The target is a DUF721 domain-containing protein from Bacteroidota.

Target sequence: MPKRTTNNQSLRQVIEELIEAYRLSDKLNQARVISLWDNVVGKMIARDTTHLYIKHKTLYVKLNSPALREELRYAKSKLIKSLNKAAGAEVIEDIAFI

Starting minibinder sequence: LSLARALRSGTPAERRAARRARTRAALKLQRTARTADDRDPDRVERELVEIARILLAGDPAKSARLIYDIRRAVRRHRRRQRLRRLLGV

Backbone model:
Amino acid sequence: MPKRTTNNQSLRQVIEELIEAYRLSDKLNQARVISLWDNVVGKMIARDTTHLYIKHKTLYVKLNSPALREELRYAKSKLIKSLNKAAGAEVIEDIAFI
Amino acid sequence: LSLARALRSGTPAERRAARRARTRAALKLQRTARTADDRDPDRVERELVEIARILLAGDPAKSARLIYDIRRAVRRHRRRQRLRRLLGV
Repeated sequence: MPKRTTNNQSLRQVIEELIEAYRLSDKLNQARVISLWDNVVGKMIARDTTHLYIKHKTLYVKLNSPALREELRYAKSKLIKSLNKAAGAEVIEDIAFI
Repeated sequence: LSLARALRSGTPAERRAARRARTRAALKLQRTARTADDRDPDRVERELVEIARILLAGDPAKSARLIYDIRRAVRRHRRRQRLRRLLGV
């Protein structure tokens, strides 16, 4: 049982409660993975990426170039490990090339 | 408004820009939270409102609810700080 809650919440605590109430933690972790995409795959692949989003722990990636798509498909498991490691959490379990 | 349209029907370049804006907003939320206690509460509130609009652009009802709650929570926090200063607590 926590002791009496203080009426003097810090502003940081107020914001953290809002993040929790609106279940934004997953969006923050997803944003972290997405922000690291360019660094992990490099400038050429990043520029060719048209769609990049996470649903249900799967990262969905659309590339214009079939050759770049096949290159990434071959390296899928390594990409998953690199992205999750860079994000510091197990954010994604799979990558789907669409 | 324009972010939601860009994500829905933009060119590849516009979709990439909109994706980056959402990602920046989510990361800025983390930074705003971490640094909030060292900053002007009014500026923190304005940042949080803008972040909510960008991050939840695809869900206007949830965005509006979050914005209302941000304003209320920050106002309540400022009121408590003012009372604490007046009462010497």

All structures and binding outcomes here are computed predictions, not measurements.

## Trial 1: Leu48→Glu

With Leu48→Glu, the binder is predicted to bind far less readily than the starting design, which remains the current lead. Leucine, in binder helix 3, rests against target Ile15. Glutamate reaches the same residue, so the likely cost is burying a charge against a nonpolar side chain.

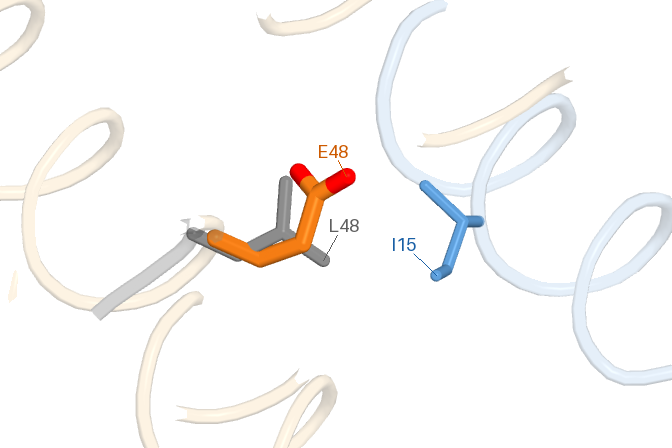
Leu48→Glu beside target Ile15, with the old side chain gray, the new one orange and the target's residues blue. Throughout, dashed lines are the polar contacts of just the one model drawn; a bond that most other predictions lack is treated as absent in the text.

## Trial 2: Asp69→Lys

Compared with the current lead, Asp69→Lys is computed to be far worse. Aspartate, in helix 4, touches target Tyr22 and hydrogen-bonds to it. Lysine is longer, positive and unable to accept such a bond, but the variant cannot be placed reliably, so its contacts are unknown.

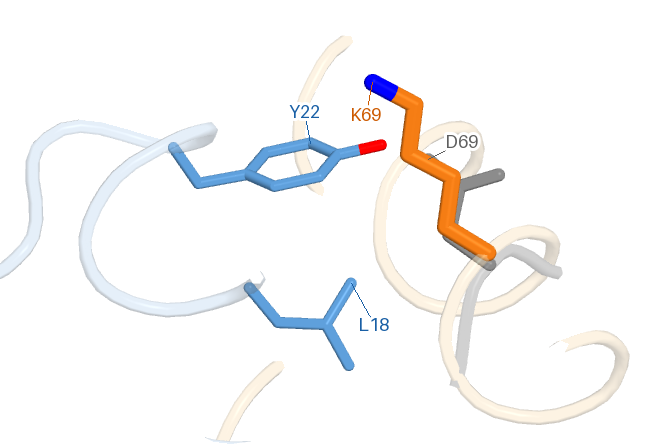
Asp69→Lys overlaid on the earlier pose, with target Leu18 and Tyr22.

## Trial 3: Thr23→Trp + Asp69→Tyr

Against the current lead, Thr23→Trp + Asp69→Tyr is predicted to give a poorer binder. In helix 2, tryptophan keeps threonine's contacts with target Ala31 and Ser35 and adds Arg32. The new tyrosine meets target Leu18 but gives up the bond to Tyr22. That loss may matter, although the two mutations cannot be separated.

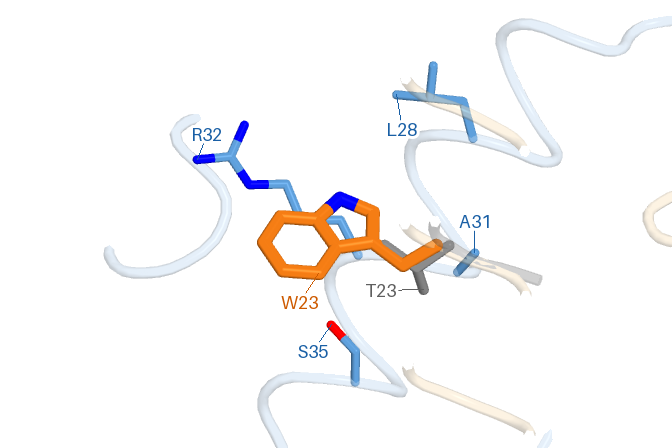
Thr23→Trp with target Leu28, Ala31, Arg32 and Ser35, the old binder overlaid on the new pose.

## Trial 4: Arg15→Tyr

Carrying Arg15→Tyr, the binder is expected to bind about as before. Arginine, in helix 2, only grazes target Thr50 and His51. Tyrosine lies against both and hydrogen-bonds to the backbone of target Leu52. These closer contacts bring no evident benefit, and the mutation is not kept.

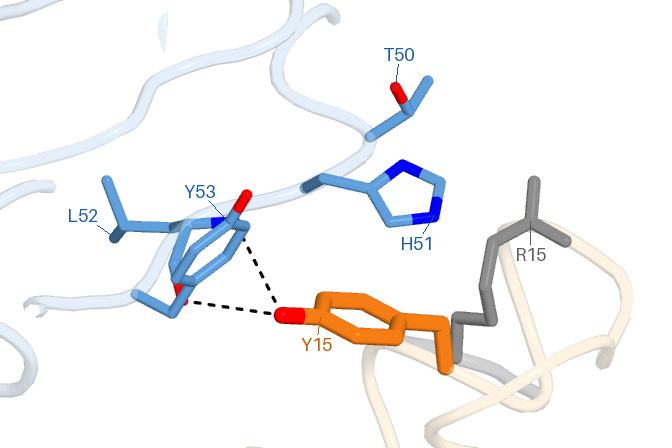
Arg15→Tyr with target Thr50, His51, Leu52 and Tyr53.

## Trial 5: Ala26→Glu

Relative to the current lead, Ala26→Glu is computed to be far worse. This helix 2 alanine sits against target Leu28. The variant has no dependable pose, but a larger, charged side chain plausibly fits badly where a methyl group meets leucine.

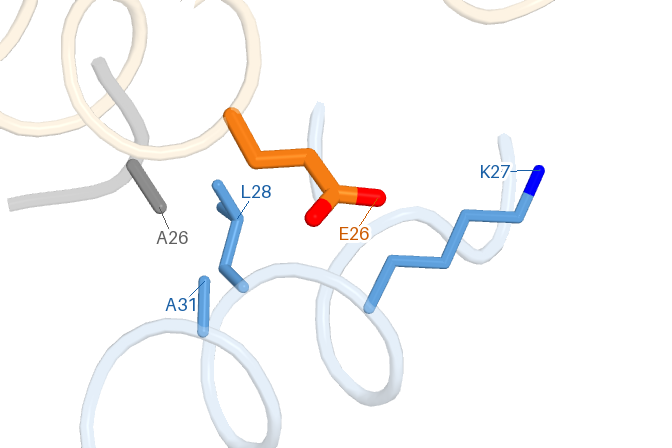
Ala26→Glu with target Lys27, Leu28 and Ala31.

## Trial 6: Asp69→Gly

Asp69→Gly is predicted to leave a poorer binder than the current lead. Glycine loses both the packing and the hydrogen bond with target Tyr22 and scarcely reaches Leu18; it may also loosen helix 4. Every replacement so far accompanies a decline, suggesting that aspartate's bond is valuable.

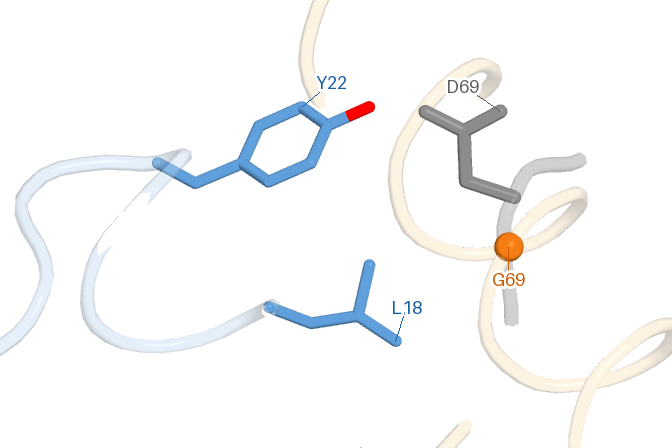
Asp69→Gly with target Leu18 and Tyr22.

## Trial 7: Leu29→Val + Ala36→Val

With Leu29→Val + Ala36→Val, the binder is expected to bind far less readily. In helix 2, the leucine contacts target Ile19 and Leu28, and the alanine contacts target Leu11. Valine branches close to the backbone and suits helices less well than either. Without a trustworthy pose or single mutants, however, the cause remains open.

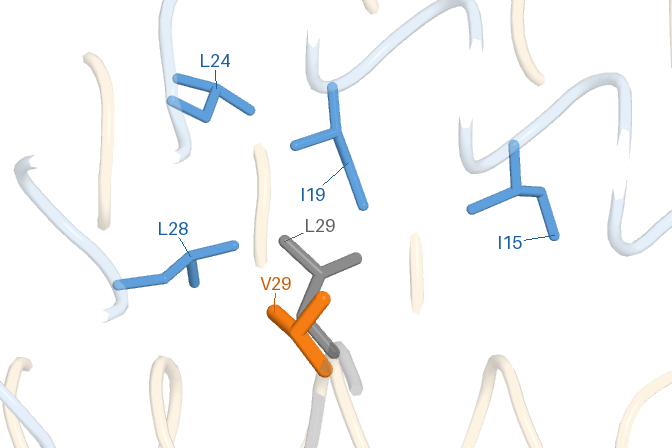
Leu29→Val with target Ile15, Ile19, Leu24 and Leu28.

## Trial 8: Leu48→Val

Set beside the current lead, Leu48→Val is modelled as worse. Valine is nonpolar but shorter, and it only brushes target Ile15, where leucine makes firm contact. Together with the glutamate result, this suggests that the position needs both hydrophobicity and reach.

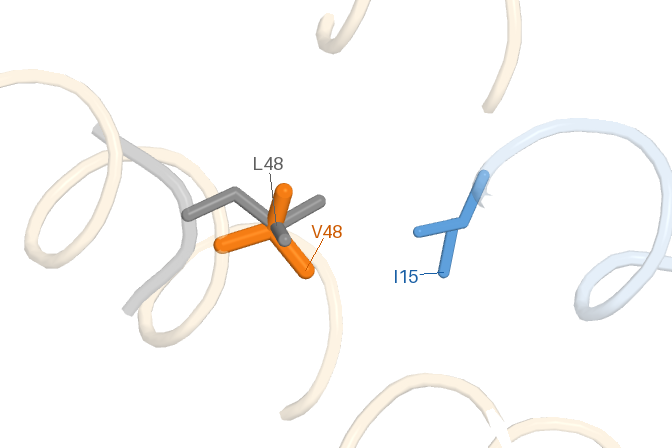
Leu48→Val with target Ile15.

## Trial 9: Ala36→Gln

Against the current lead, Ala36→Gln is predicted to make a poorer binder. Alanine's contact with target Leu11 gives way to a glancing one with Arg12. Binder Asp37 also loses its hydrogen bonds to the backbone of both, although binder Asp38 gains one to Leu11. Glutamine may be too large for this close approach.

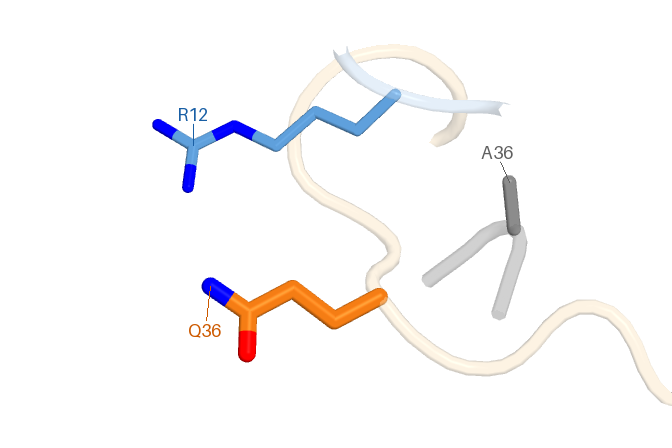
Ala36→Gln with target Arg12, the old binder overlaid on the new pose.

## Trial 10: Arg19→Tyr + Arg84→Leu

With Arg19→Tyr + Arg84→Leu, predicted binding stays about the same. In helix 2, tyrosine retains arginine's contacts with target Ile34 and Leu52 and adds His51. In helix 4, leucine gives up the hydrogen bond to target Asn8. Binder Asp37 also loses its bonds to the target backbone. Gains may offset losses, and neither mutation is kept.

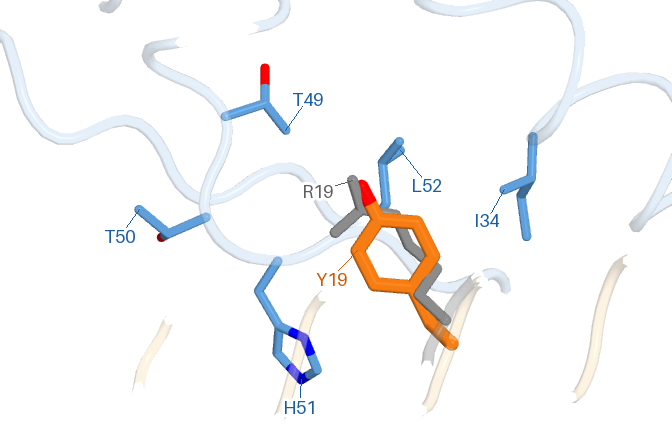
Arg19→Tyr with target Ile34, His51 and Leu52.

## Trial 11: His77→Tyr

Compared with the current lead, His77→Tyr is computed to be roughly equivalent. This helix 4 position stays against target Leu11 while exchanging a hydrogen bond to the backbone of target Gln9 for contact with Ser10. The trade appears even, and histidine stays.

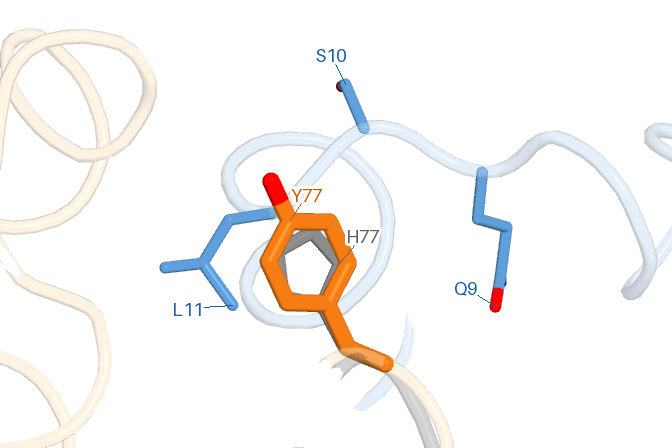
His77→Tyr with target Gln9, Ser10 and Leu11.

## Trial 12: Arg65→Leu

Arg65→Leu is predicted to give a better binder, which becomes the current lead. In helix 4, both residues lie against target Tyr22 and hydrogen-bond to it through their backbone, so the contacts do not explain the gain. Leucine may simply offer the aromatic ring a more hydrophobic neighbor.

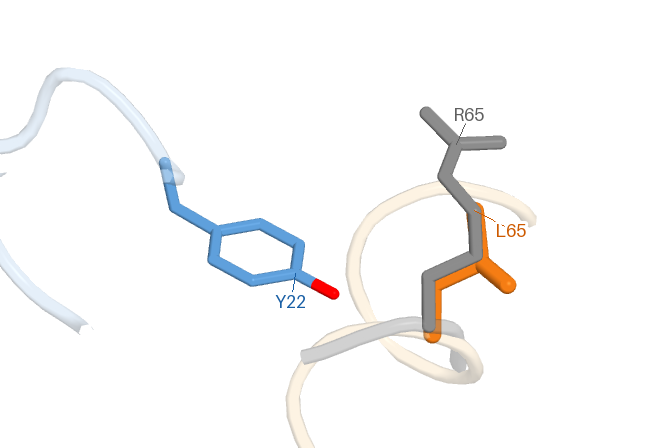
Arg65→Leu with target Tyr22, the old binder overlaid on the new pose.

## Trial 13: Asp37→Val

Carrying Asp37→Val, the binder is expected to bind far less readily. In the current lead, this helix 2 aspartate hydrogen-bonds to target Ser10 and the backbone of Leu11 and Arg12; valine makes no lasting contact. The carboxylate probably caps the start of the target helix, where exposed backbone NH groups welcome a negative acceptor.

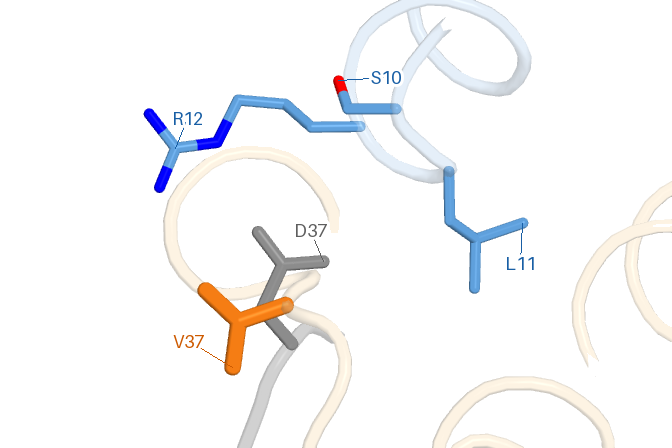
Asp37→Val with target Ser10, Leu11 and Arg12.

## Trial 14: Val44→Leu

Relative to the current lead, Val44→Leu is modelled as far worse. Either side chain reaches target Leu11 from helix 3, but with leucine, binder Asp37 loses its bond to the backbone of target Arg12. The extra bulk may disturb the fit, although the contacts hardly explain so large a decline.

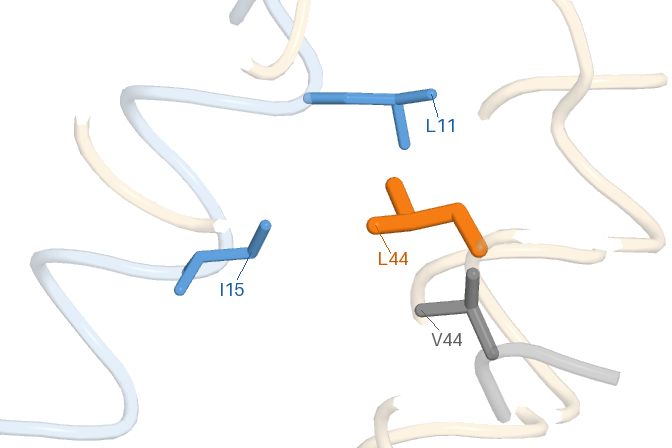
Val44→Leu with target Leu11 and Ile15.

## Trial 15: Arg16→Gln

Against the current lead, Arg16→Gln is predicted to yield a better binder. Glutamine, in helix 2, still touches target His51 but lacks arginine's hydrogen bond to it. Elsewhere, binder Asp69, Ala73 and Val74 gain contacts with target Leu18, Val14 and Leu11, respectively, while binder Val44 leaves Leu11. The benefit may come from helix 4 settling against the target. The mutation joins Arg65→Leu in the current lead.

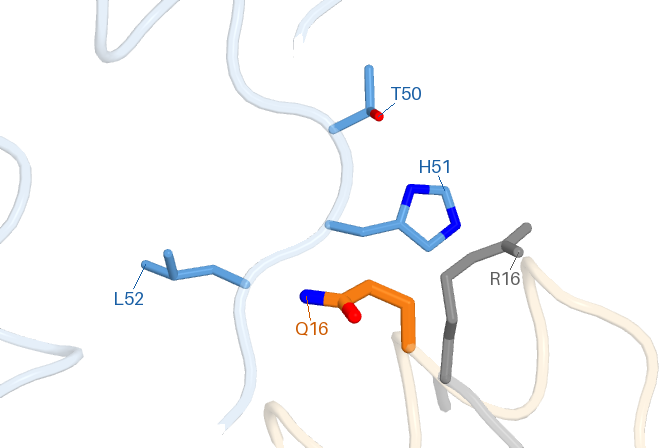
Arg16→Gln with target Thr50, His51 and Leu52.

## Trial 16: Leu29→Gly + Leu55→Phe

With Leu29→Gly + Leu55→Phe, the binder is predicted to bind far less readily. Glycine abandons target Ile19 and Leu28. In helix 3, phenylalanine meets target Lys27, Leu28 and Ala31, where leucine only skims Lys27. The binder shifts, and its Ala26 and Ala33 lose target Leu28 and Ile15, respectively. Either the vacated space or the added ring could be responsible.

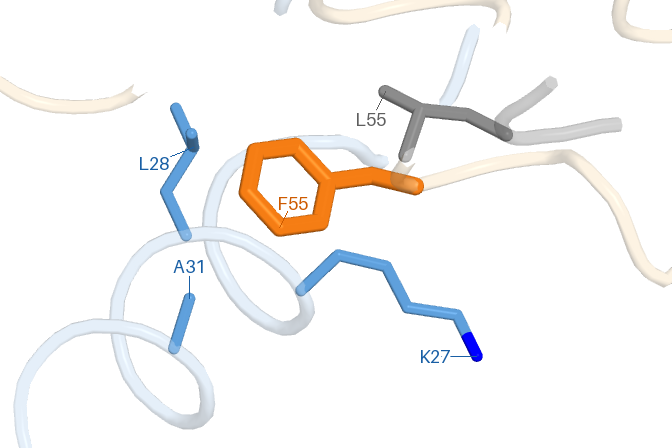
Leu55→Phe with target Lys27, Leu28 and Ala31.

## Trial 17: Arg34→Glu + Val74→Phe

Compared with the current lead, Arg34→Glu + Val74→Phe is computed to be better, and both mutations are kept. Position 34, in helix 2, has only marginal contact with target Arg12 before and after, but reversing its charge could replace repulsion with attraction. In helix 4, phenylalanine offers target Leu11 a larger surface than valine does, and binder Pro41 now touches that leucine too. Neither mutation can be credited alone.

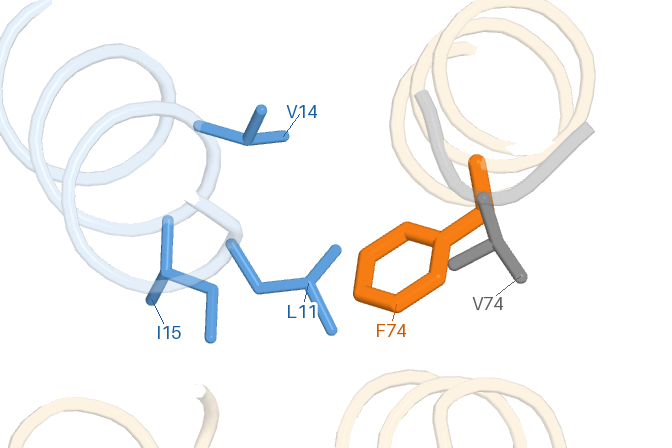
Val74→Phe with target Leu11, Val14 and Ile15.

## Trial 18: Ala26→Glu + Leu65→Val

Ala26→Glu + Leu65→Val is predicted to leave a far poorer binder than the current lead. Glutamate contacts target Lys27 and Ala31 instead of Leu28. Valine still touches target Tyr22, but binder positions 62 and 65 both lose their hydrogen bonds to it. Since Ala26→Glu alone is very damaging in trial 5, it probably contributes here; valine's share is unknown.

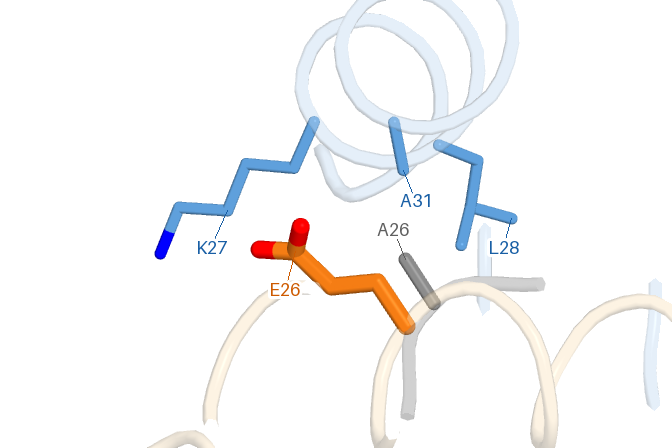
Ala26→Glu with target Lys27, Leu28 and Ala31.

## What the predictions favor

The best design comes from trial 17 and carries Arg16→Gln + Arg34→Glu + Arg65→Leu + Val74→Phe. It is predicted to bind far better than the starting design, with a confidently modelled interface.

Final sequence: LSLARALRSGTPAERQAARRARTRAALKLQRTAETADDRDPDRVERELVEIARILLAGDPAKSALLIYDIRRAFRRHRRRQRLRRLLGV

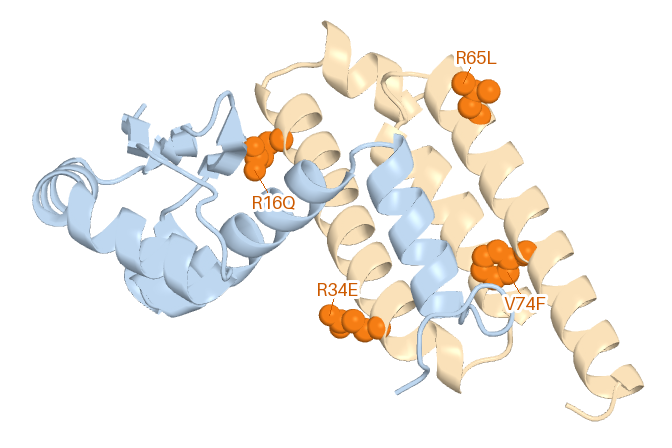
The final complex, with the target pale blue, the binder pale orange and side chains that differ from the start as orange spheres.

The predictions favor a binder that covers target Leu11, Ile15, Ile19 and Leu28 with nonpolar side chains of matching size. On the binder, this means alanine at the close approaches, positions 26 and 36, leucine at 29 and 48, and valine rather than leucine at 44. Two binder aspartates appear to anchor this surface: Asp37 at the start of the target helix and Asp69 at target Tyr22, which also suits binder Leu65.

Glutamine is favored at binder position 16, as are Glu34 and Phe74 as a pair, whereas tyrosines facing the target strand around His51 show no clear advantage. The changes to avoid are a negative charge at 26 or 48, added bulk at 36 or 44, a shorter side chain at 48 and probably 29, and the loss of either anchoring aspartate.